Antibody Fv variants against a terminase from Alphaproteobacteria

Target terminase: MTRLSEMPQATQAGILCNDPQFQKFAATKSGFRGGQFTAQAAAEYLRTTCKIKSRRDLNTDTDAQTNFNALQTEFDAWRGKIASQR

Starting Fv, with each chain numbered sequentially: VH: QVQLQESGPGLVKPSETLSLTCTVSGGSISISAHPWGWIRQPPGKGLEWIGSIFGPSITAYNPSLKSRVTISVDTSKNQFSLKMNSMTAADTAVYYCARYDVRPLPGRYGASASFLVYWGQGTLVTVSS VL: QSALTQPPSVSGAPGQRVAISCTGSSANLNPENRAHWYQQLPRTAPKLLIYGSSNRPSGVPDRFSGSQSGTSASLVITGLQPEDEADYFCQSFDSSLNADVFGTGTKVTVL

The predicted pose of the binder on its target:
Amino acid sequence: MTRLSEMPQATQAGILCNDPQFQKFAATKSGFRGGQFTAQAAAEYLRTTCKIKSRRDLNTDTDAQTNFNALQTEFDAWRGKIASQR
Amino acid sequence: QVQLQESGPGLVKPSETLSLTCTVSGGSISISAHPWGWIRQPPGKGLEWIGSIFGPSITAYNPSLKSRVTISVDTSKNQFSLKMNSMTAADTAVYYCARYDVRPLPGRYGASASFLVYWGQGTLVTVSS
Amino acid sequence: QSALTQPPSVSGAPGQRVAISCTGSSANLNPENRAHWYQQLPRTAPKLLIYGSSNRPSGVPDRFSGSQSGTSASLVITGLQPEDEADYFCQSFDSSLNADVFGTGTKVTVL
Repeated sequence: MTRLSEMPQATQAGILCNDPQFQKFAATKSGFRGGQFTAQAAAEYLRTTCKIKSRRDLNTDTDAQTNFNALQTEFDAWRGKIASQR
Repeated sequence: QVQLQESGPGLVKPSETLSLTCTVSGGSISISAHPWGWIRQPPGKGLEWIGSIFGPSITAYNPSLKSRVTISVDTSKNQFSLKMNSMTAADTAVYYCARYDVRPLPGRYGASASFLVYWGQGTLVTVSS
Repeated sequence: QSALTQPPSVSGAPGQRVAISCTGSSANLNPENRAHWYQQLPRTAPKLLIYGSSNRPSGVPDRFSGSQSGTSASLVITGLQPEDEADYFCQSFDSSLNADVFGTGTKVTVL
């Protein structure tokens, strides 16, 4: 079984953008209320936050990889705080 | 620092389409993770939210205007735009573009406040025959 | 109808305190949908005064303060000054309309 953290970061980003919790996290962080915040919108948020034009850049751009690691840490913290809040 | 400026016609005939453009300077629409909005104010009256956009294609519109409004982004020009079809005298207003900022809410994890910080100066649009 | 209701006007003498209410509903004023307040001087764009019920951005004098409880919010101006004569609007997100909504607006007059 391959852990998410062992996959290429572009693959990890694709999985995150389809996660409903990450979509809600991205909506909350971007402040965009209203409309439909979907995998496409989460991908827009991720690309902006990581300062990339394409998710495949995460496989080669070390600054983008650093930004993506920070984003994942922030999402994990957010998810843990939401679960404890009730 | 971030500055917004509306541009477009000040006079529109009834039934025609309004087109306004907001030019952003001191920041980049494509790099910043901020929503952008259009707001209007009829003379002597209150503020009305028209709609907002996040990224190139993610939009939300005031339900009372949704059927005739389109907001879009042109990242190459660092601009976002408003189109409003079927203009009437009731649409006479000052039109503002604005950028949202977002802050976490203290004491409530997973929640944020989103509010309008940077506003253009506004442009009066008169609908008259 | 407006989703957020404000008194049309309030007034006070220089140095006094005025309060502006913003009355909404459980859809637009609640712990997740917080009130923001804007000052609009004549013929100018609105300027943010308070966000997230009670937070004051840098550069806004501390005589402006905000609060929110239940389905109502309040903006308080203490030490009222002539330059505070303006229109004031509350704003929040309305979850039932899926839209940003502005209050009806309050004209503050300095006597």

All structures and binding effects described here came from computer prediction, not from laboratory measurement.

The first variant made the swap heavy S114L in CDR-H3, where the serine lay against target G31 and hydrogen-bonded to its backbone. It ranked far worse than the starting design, which remained the template, the best design so far. No reliable binding pose emerged. Leucine cannot make that bond and was probably too long for a spot so near the target backbone.

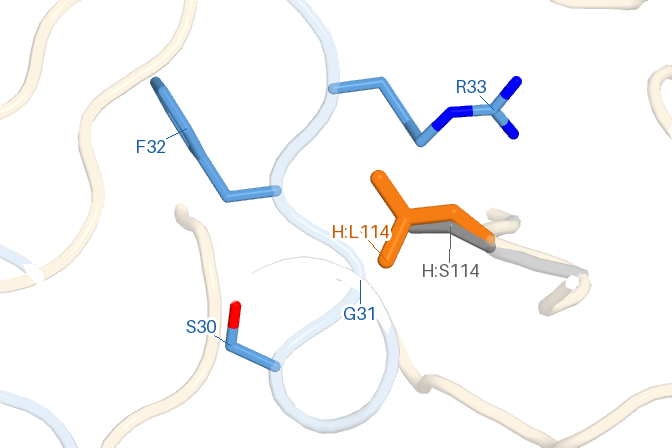
Heavy S114L overlaid on the earlier pose near target S30 to R33, with the old side chain gray, the new one orange and target residues blue. Here and below, any dashes link polar atoms that lie close in one sampled model; the text goes by what most predictions agree on, which may be fewer bonds.

Heavy R108L and Y109L came next. R108 grazed target Q85, while Y109 rested on target K81 and bonded to Q85 through its backbone. The ranking hardly moved, and the template stayed. L109 lost K81 but leaned on Q85 and kept the backbone bond, suggesting that the ring was dispensable.

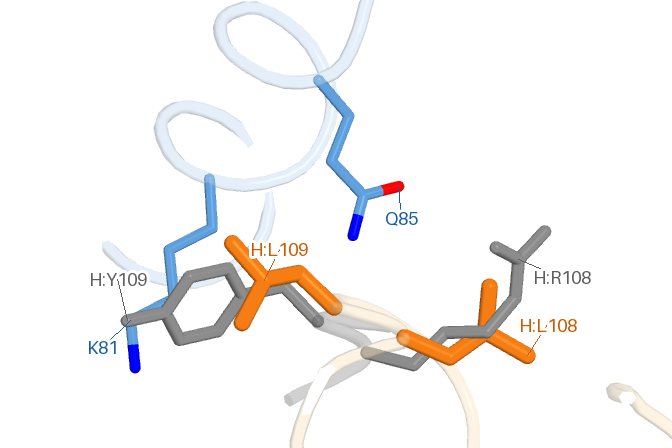
Heavy Y109L and R108L beside target K81 and Q85.

In CDR-H1, heavy S32T changed a residue with no consistent target contact, and heavy P35S replaced a proline lying against target S30 and F32. This variant scored level with the template and was not kept. T32 brushed target T48, S35 only skimmed the proline's partners, and light F93 left target G34. These small contacts seemed to matter little.

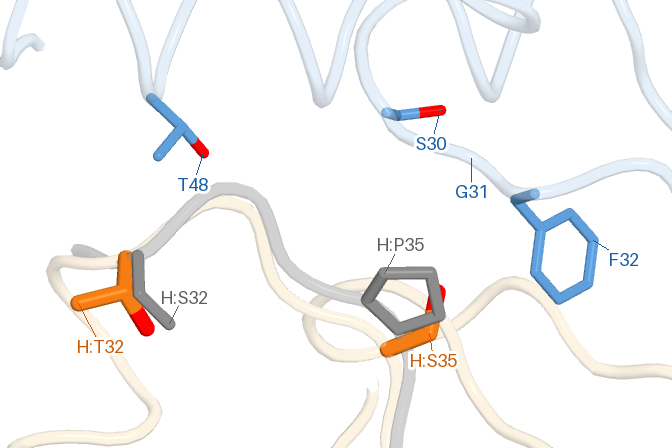
Heavy P35S and S32T with target S30, G31, F32 and T48.

Heavy P56T altered a CDR-H2 proline resting on target E44, and heavy S114V revisited the serine at target G31. The pair ranked better and became the template. T56 bonded to E44 through its backbone, plausibly using the amide hydrogen that proline lacks. V114 gave up the serine's bond but lay against G31 and target R33, apparently compact enough to fit where leucine had not. Neither swap was tested alone.

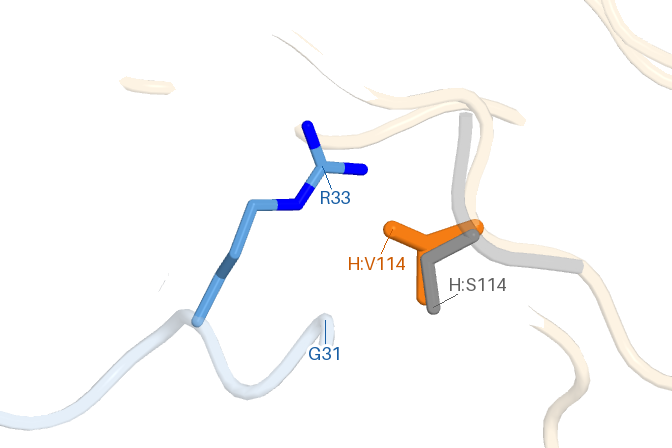
Heavy S114V next to target G31 and R33.

Heavy S32T, at a serine now grazing target T48, was paired with heavy V102Q, at a valine against target G31. Predicted affinity was lower, so both were dropped. T32 still grazed T48, while Q102 kept G31 and added a bond to the backbone of target K29. Since S32T had appeared harmless earlier, glutamine was the likelier cause, perhaps costing more to bury than its bond repaid.

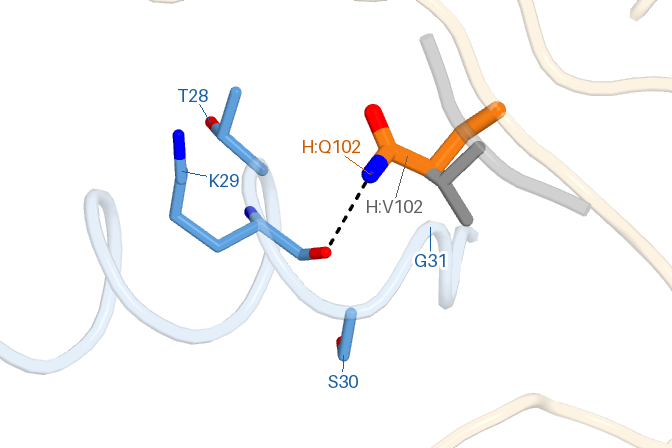
Heavy V102Q along target T28 to G31.

The single swap heavy A60F enlarged a CDR-H2 residue touching target F32. It came out ahead in the prediction and was carried forward. The ring spread across target F32, R33 and G34, and heavy Y109 gained a backbone bond to target W78. Broader coverage of the target loop probably helped in this template.

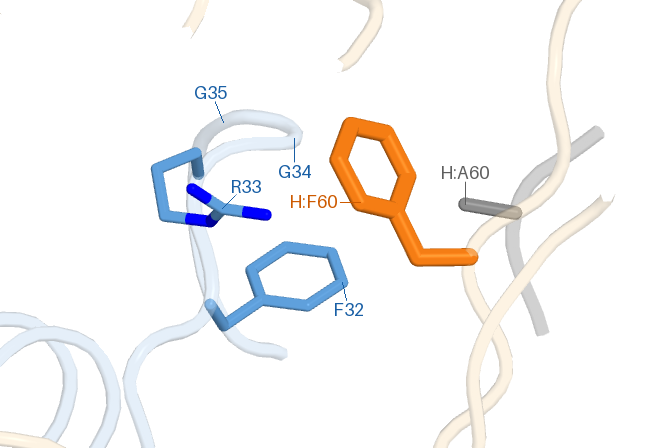
Heavy A60F beside target F32 to G35.

Heavy G107L changed a glycine just reaching target Q85, and light D100W replaced a CDR-L3 aspartate in a salt bridge with target R33. The variant scored below the template and was set aside. L107 remained peripheral and W100 only brushed R33. Heavy V114 lost R33 too, although light N33 gained a hydrogen bond to it. Losing the charge pair was the most plausible cost.

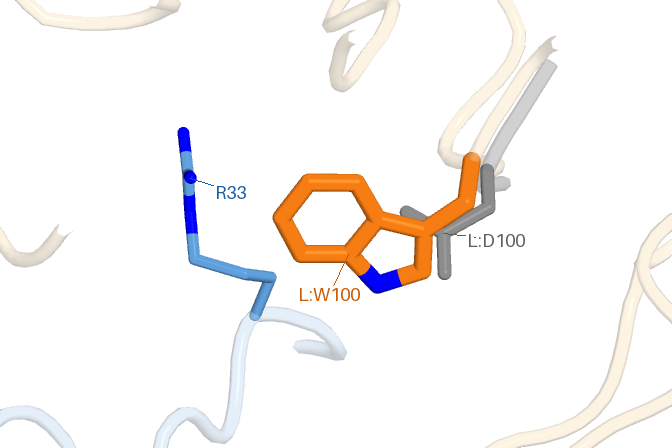
Light D100W facing target R33.

Heavy I58A trimmed an isoleucine touching target F32, F37, A41 and E44, while heavy R108Y changed a residue on the fringe of target Q85. Together they ranked higher, giving a new template. A58 retained only F32, heavy F54 gained target F37, and Y108 stayed marginal. The smaller residue may have let F54 settle in, though its effect was not isolated.

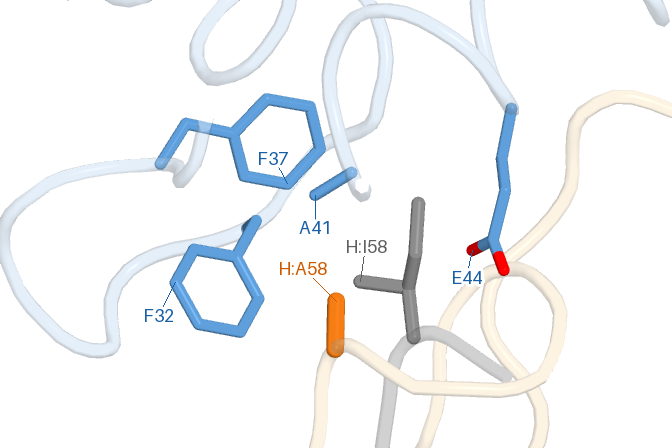
Heavy I58A among target F32, F37, A41 and E44.

Heavy G110L and V114Y followed. The glycine skimmed target T28 and I82, and the valine lay against target G31 and R33. Predicted affinity fell sharply, leaving the template unchanged. The complex could not be placed reliably. Crowding at 114 would agree with the leucine result, but replacing the glycine could also have distorted CDR-H3.

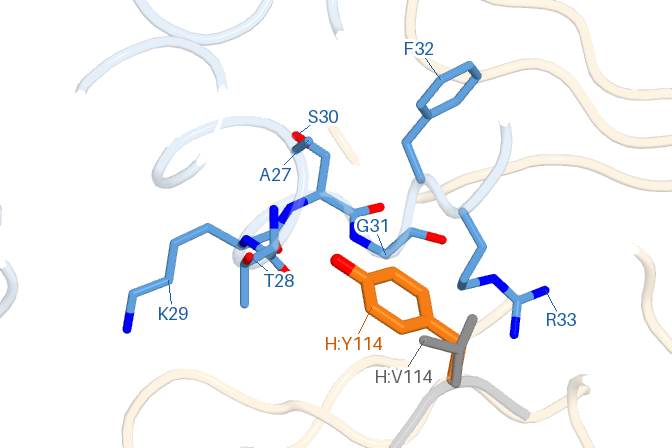
Heavy V114Y overlaid on the earlier pose beside target A27 to R33.

Heavy V102H replaced the valine against target S30 and G31, and heavy A111Y an alanine grazing target T28. This pair ranked far lower and was discarded. H102 kept only G31, and Y111 reached target K24 with a hydrogen bond. Heavy S112 lost its bond to the target T28 backbone, and heavy Y109 traded its bond to target W78 for simple contact. The added bulk probably disturbed the seating of CDR-H3.

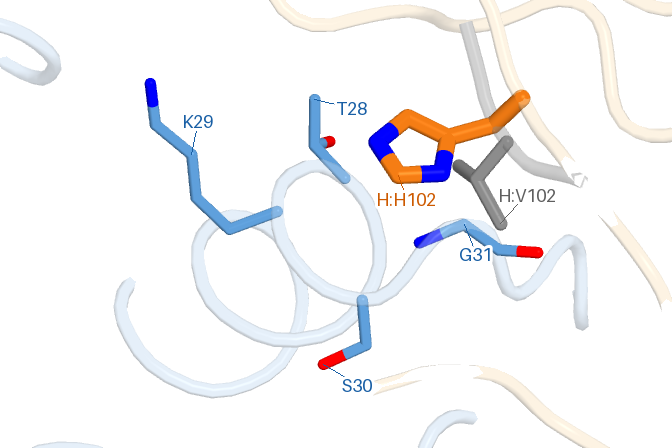
Heavy V102H near target T28 to G31, with the old binder overlaid on the new pose.

Heavy S112V, on its own, removed the hydroxyl bonded to the backbone of target T28. It came out behind in the prediction, so serine stayed. Valine merely brushed T28 and target G31. Heavy Y109 shifted from target I82 and Q85 toward A77 and lost its bond to W78. The serine's bond therefore seemed to steady the wider loop.

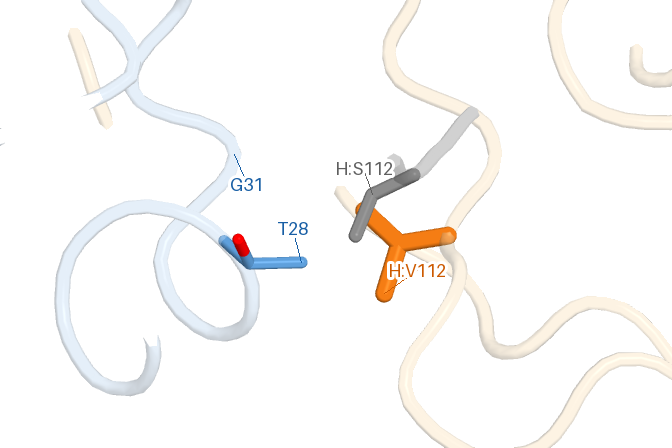
Heavy S112V with target T28 and G31.

Heavy A33V changed an alanine at the edge of target T48, and heavy S57G removed a side chain hydrogen-bonded to target E44. The variant scored far below the template and went no further. It yielded no dependable pose to explain the drop. The lost hydroxyl, a more flexible CDR-H2 or valine's branching could each have contributed.

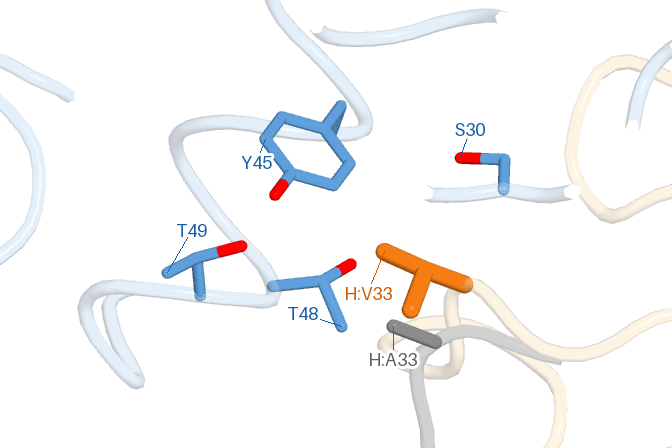
Heavy A33V near target S30, Y45, T48 and T49.

Heavy P35V, at the proline against target S30, came with heavy Y100R, at a tyrosine just touching target R33. Predicted affinity was much lower, and the template held. The pose shifted, with V35 meeting target F32 and R100 bonding to the backbone of target S30 and G31. Light E32 gained a salt bridge to R33, but heavy F54, A58 and F60 each lost contact with part of the target. The new polar bonds apparently did not make up for unsettling CDR-H2.

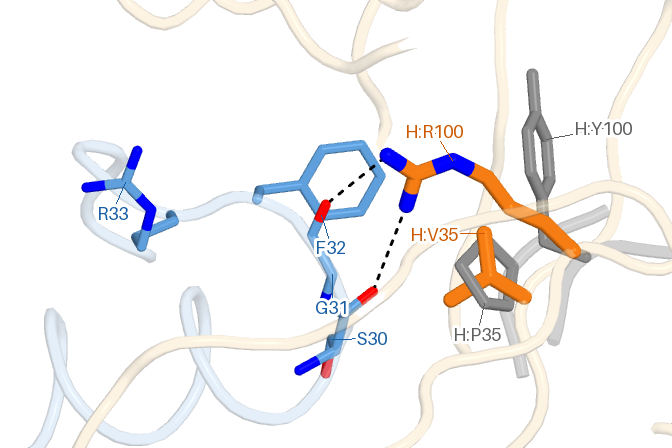
Heavy Y100R and P35V against target S30 to R33.

Heavy I31S changed a residue grazing target T48, and heavy F60A removed the ring covering target F32, R33 and G34. The variant ranked better and took over as the template. S31 remained marginal and A60 kept F32 and G34. Heavy P35 gained target G31 and F32, heavy F54 gained F32, and heavy S57 lost its bond to target E44. The ring's earlier benefit may have depended on neighbours such as heavy I58, since trimmed, or I31S may have outweighed its loss.

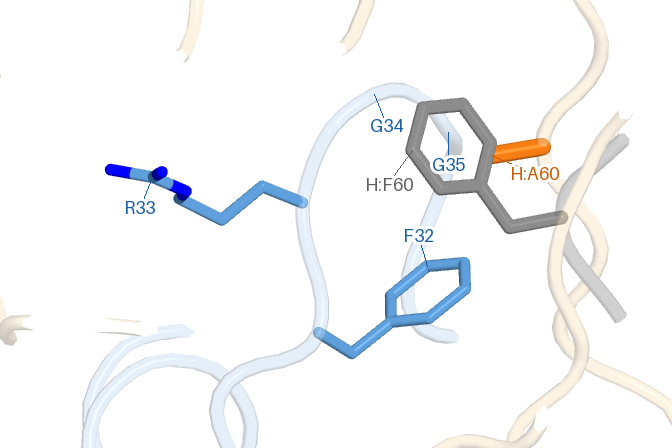
Heavy F60A beside target F32 to G35.

Heavy F54W enlarged the ring nestled among target S30, F32, F37, A41 and Y45, and heavy A60D put a charge against target F32 and G34. They came out far behind in the prediction and were not adopted. The pose moved: W54 lost F32 and A41 while reaching target E44, and D60 lost G34. Heavy P35 left S30 and F32, and heavy T56 lost a bond to target Q40. An oversized ring or a carboxylate on a nonpolar surface could explain this.

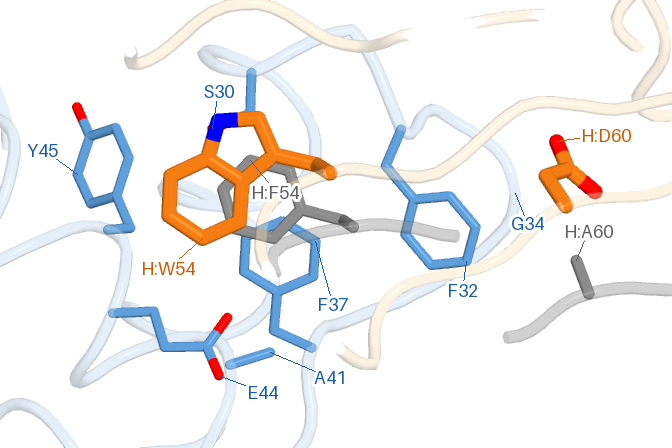
Heavy F54W and A60D with target S30, F32, G34, F37, A41, E44 and Y45.

Heavy A33H replaced an alanine now resting on target Y45. Predicted affinity was essentially unchanged, and alanine was retained. Histidine kept Y45, reached target T48 and T49, and hydrogen-bonded to T49. There was evidently room here, but the extra contacts brought no net gain.

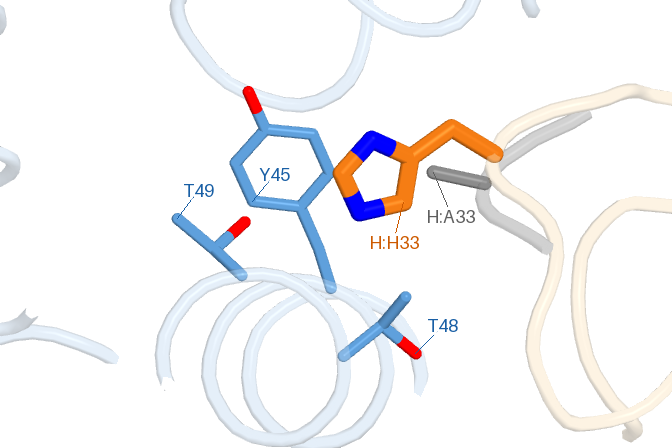
Heavy A33H against target Y45, T48 and T49.

Heavy P35T changed the proline spanning target S30, G31 and F32, and heavy Y108R restored arginine where tyrosine grazed target Q85. The variant ranked alongside the template without replacing it. T35 bonded to the backbone of S30 and F32, and R108 made no lasting contact. Heavy T56 and S57 lost bonds to target Q40 and T38, and heavy V102 left S30, so gains and losses may have cancelled.

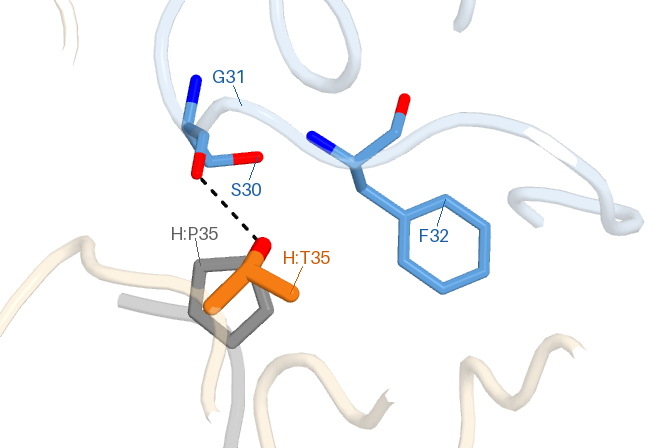
Heavy P35T along target S30, G31 and F32.

The best design overall carried heavy I31S, P56T, I58A, R108Y and S114V, with heavy 60 back at alanine. It ranked far better than the start and had a confidently predicted interface.

Final Fv: VH: QVQLQESGPGLVKPSETLSLTCTVSGGSISSSAHPWGWIRQPPGKGLEWIGSIFGTSATAYNPSLKSRVTISVDTSKNQFSLKMNSMTAADTAVYYCARYDVRPLPGYYGASAVFLVYWGQGTLVTVSS VL: QSALTQPPSVSGAPGQRVAISCTGSSANLNPENRAHWYQQLPRTAPKLLIYGSSNRPSGVPDRFSGSQSGTSASLVITGLQPEDEADYFCQSFDSSLNADVFGTGTKVTVL

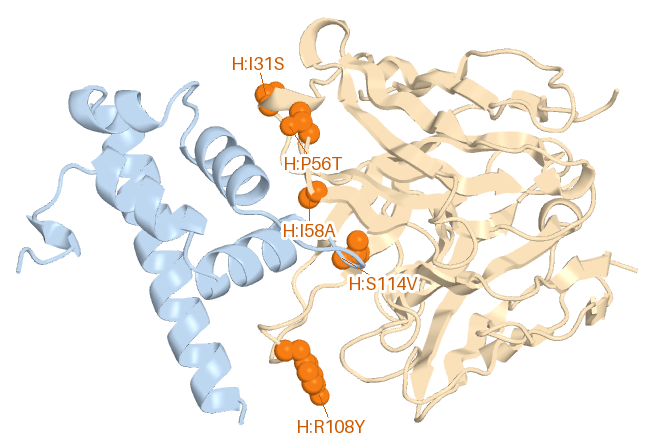
The final complex, with the target pale blue, the binder pale orange and side chains that differ from the start as orange spheres.

The predictions favored a close fit around target S30 to G34 and the neighbouring F37, A41 and Y45. That meant phenylalanine at heavy 54, alanine at heavy 58 and compact valines at heavy 102 and 114. They also favored small polar residues at heavy 56 and 57 toward target T38, Q40 and E44, serine at heavy 112 for the target T28 backbone, and aspartate at light 100 near target R33, which light F93 also covered. Heavy 109 reached target W78 and Q85 through its backbone. Heavy 35 and 108 tolerated several side chains, while heavy 60 suited alanine or phenylalanine depending on context.

The predictions disfavored long side chains at heavy 114 and removal of the heavy 112 hydroxyl. With less certainty, since the swaps came in pairs, they also argued against bulk at heavy 54, 102, 110 and 111, charge at heavy 60 and 100, and glycine at heavy 57. New hydrogen bonds brought no predicted gain when established contacts were lost along with them.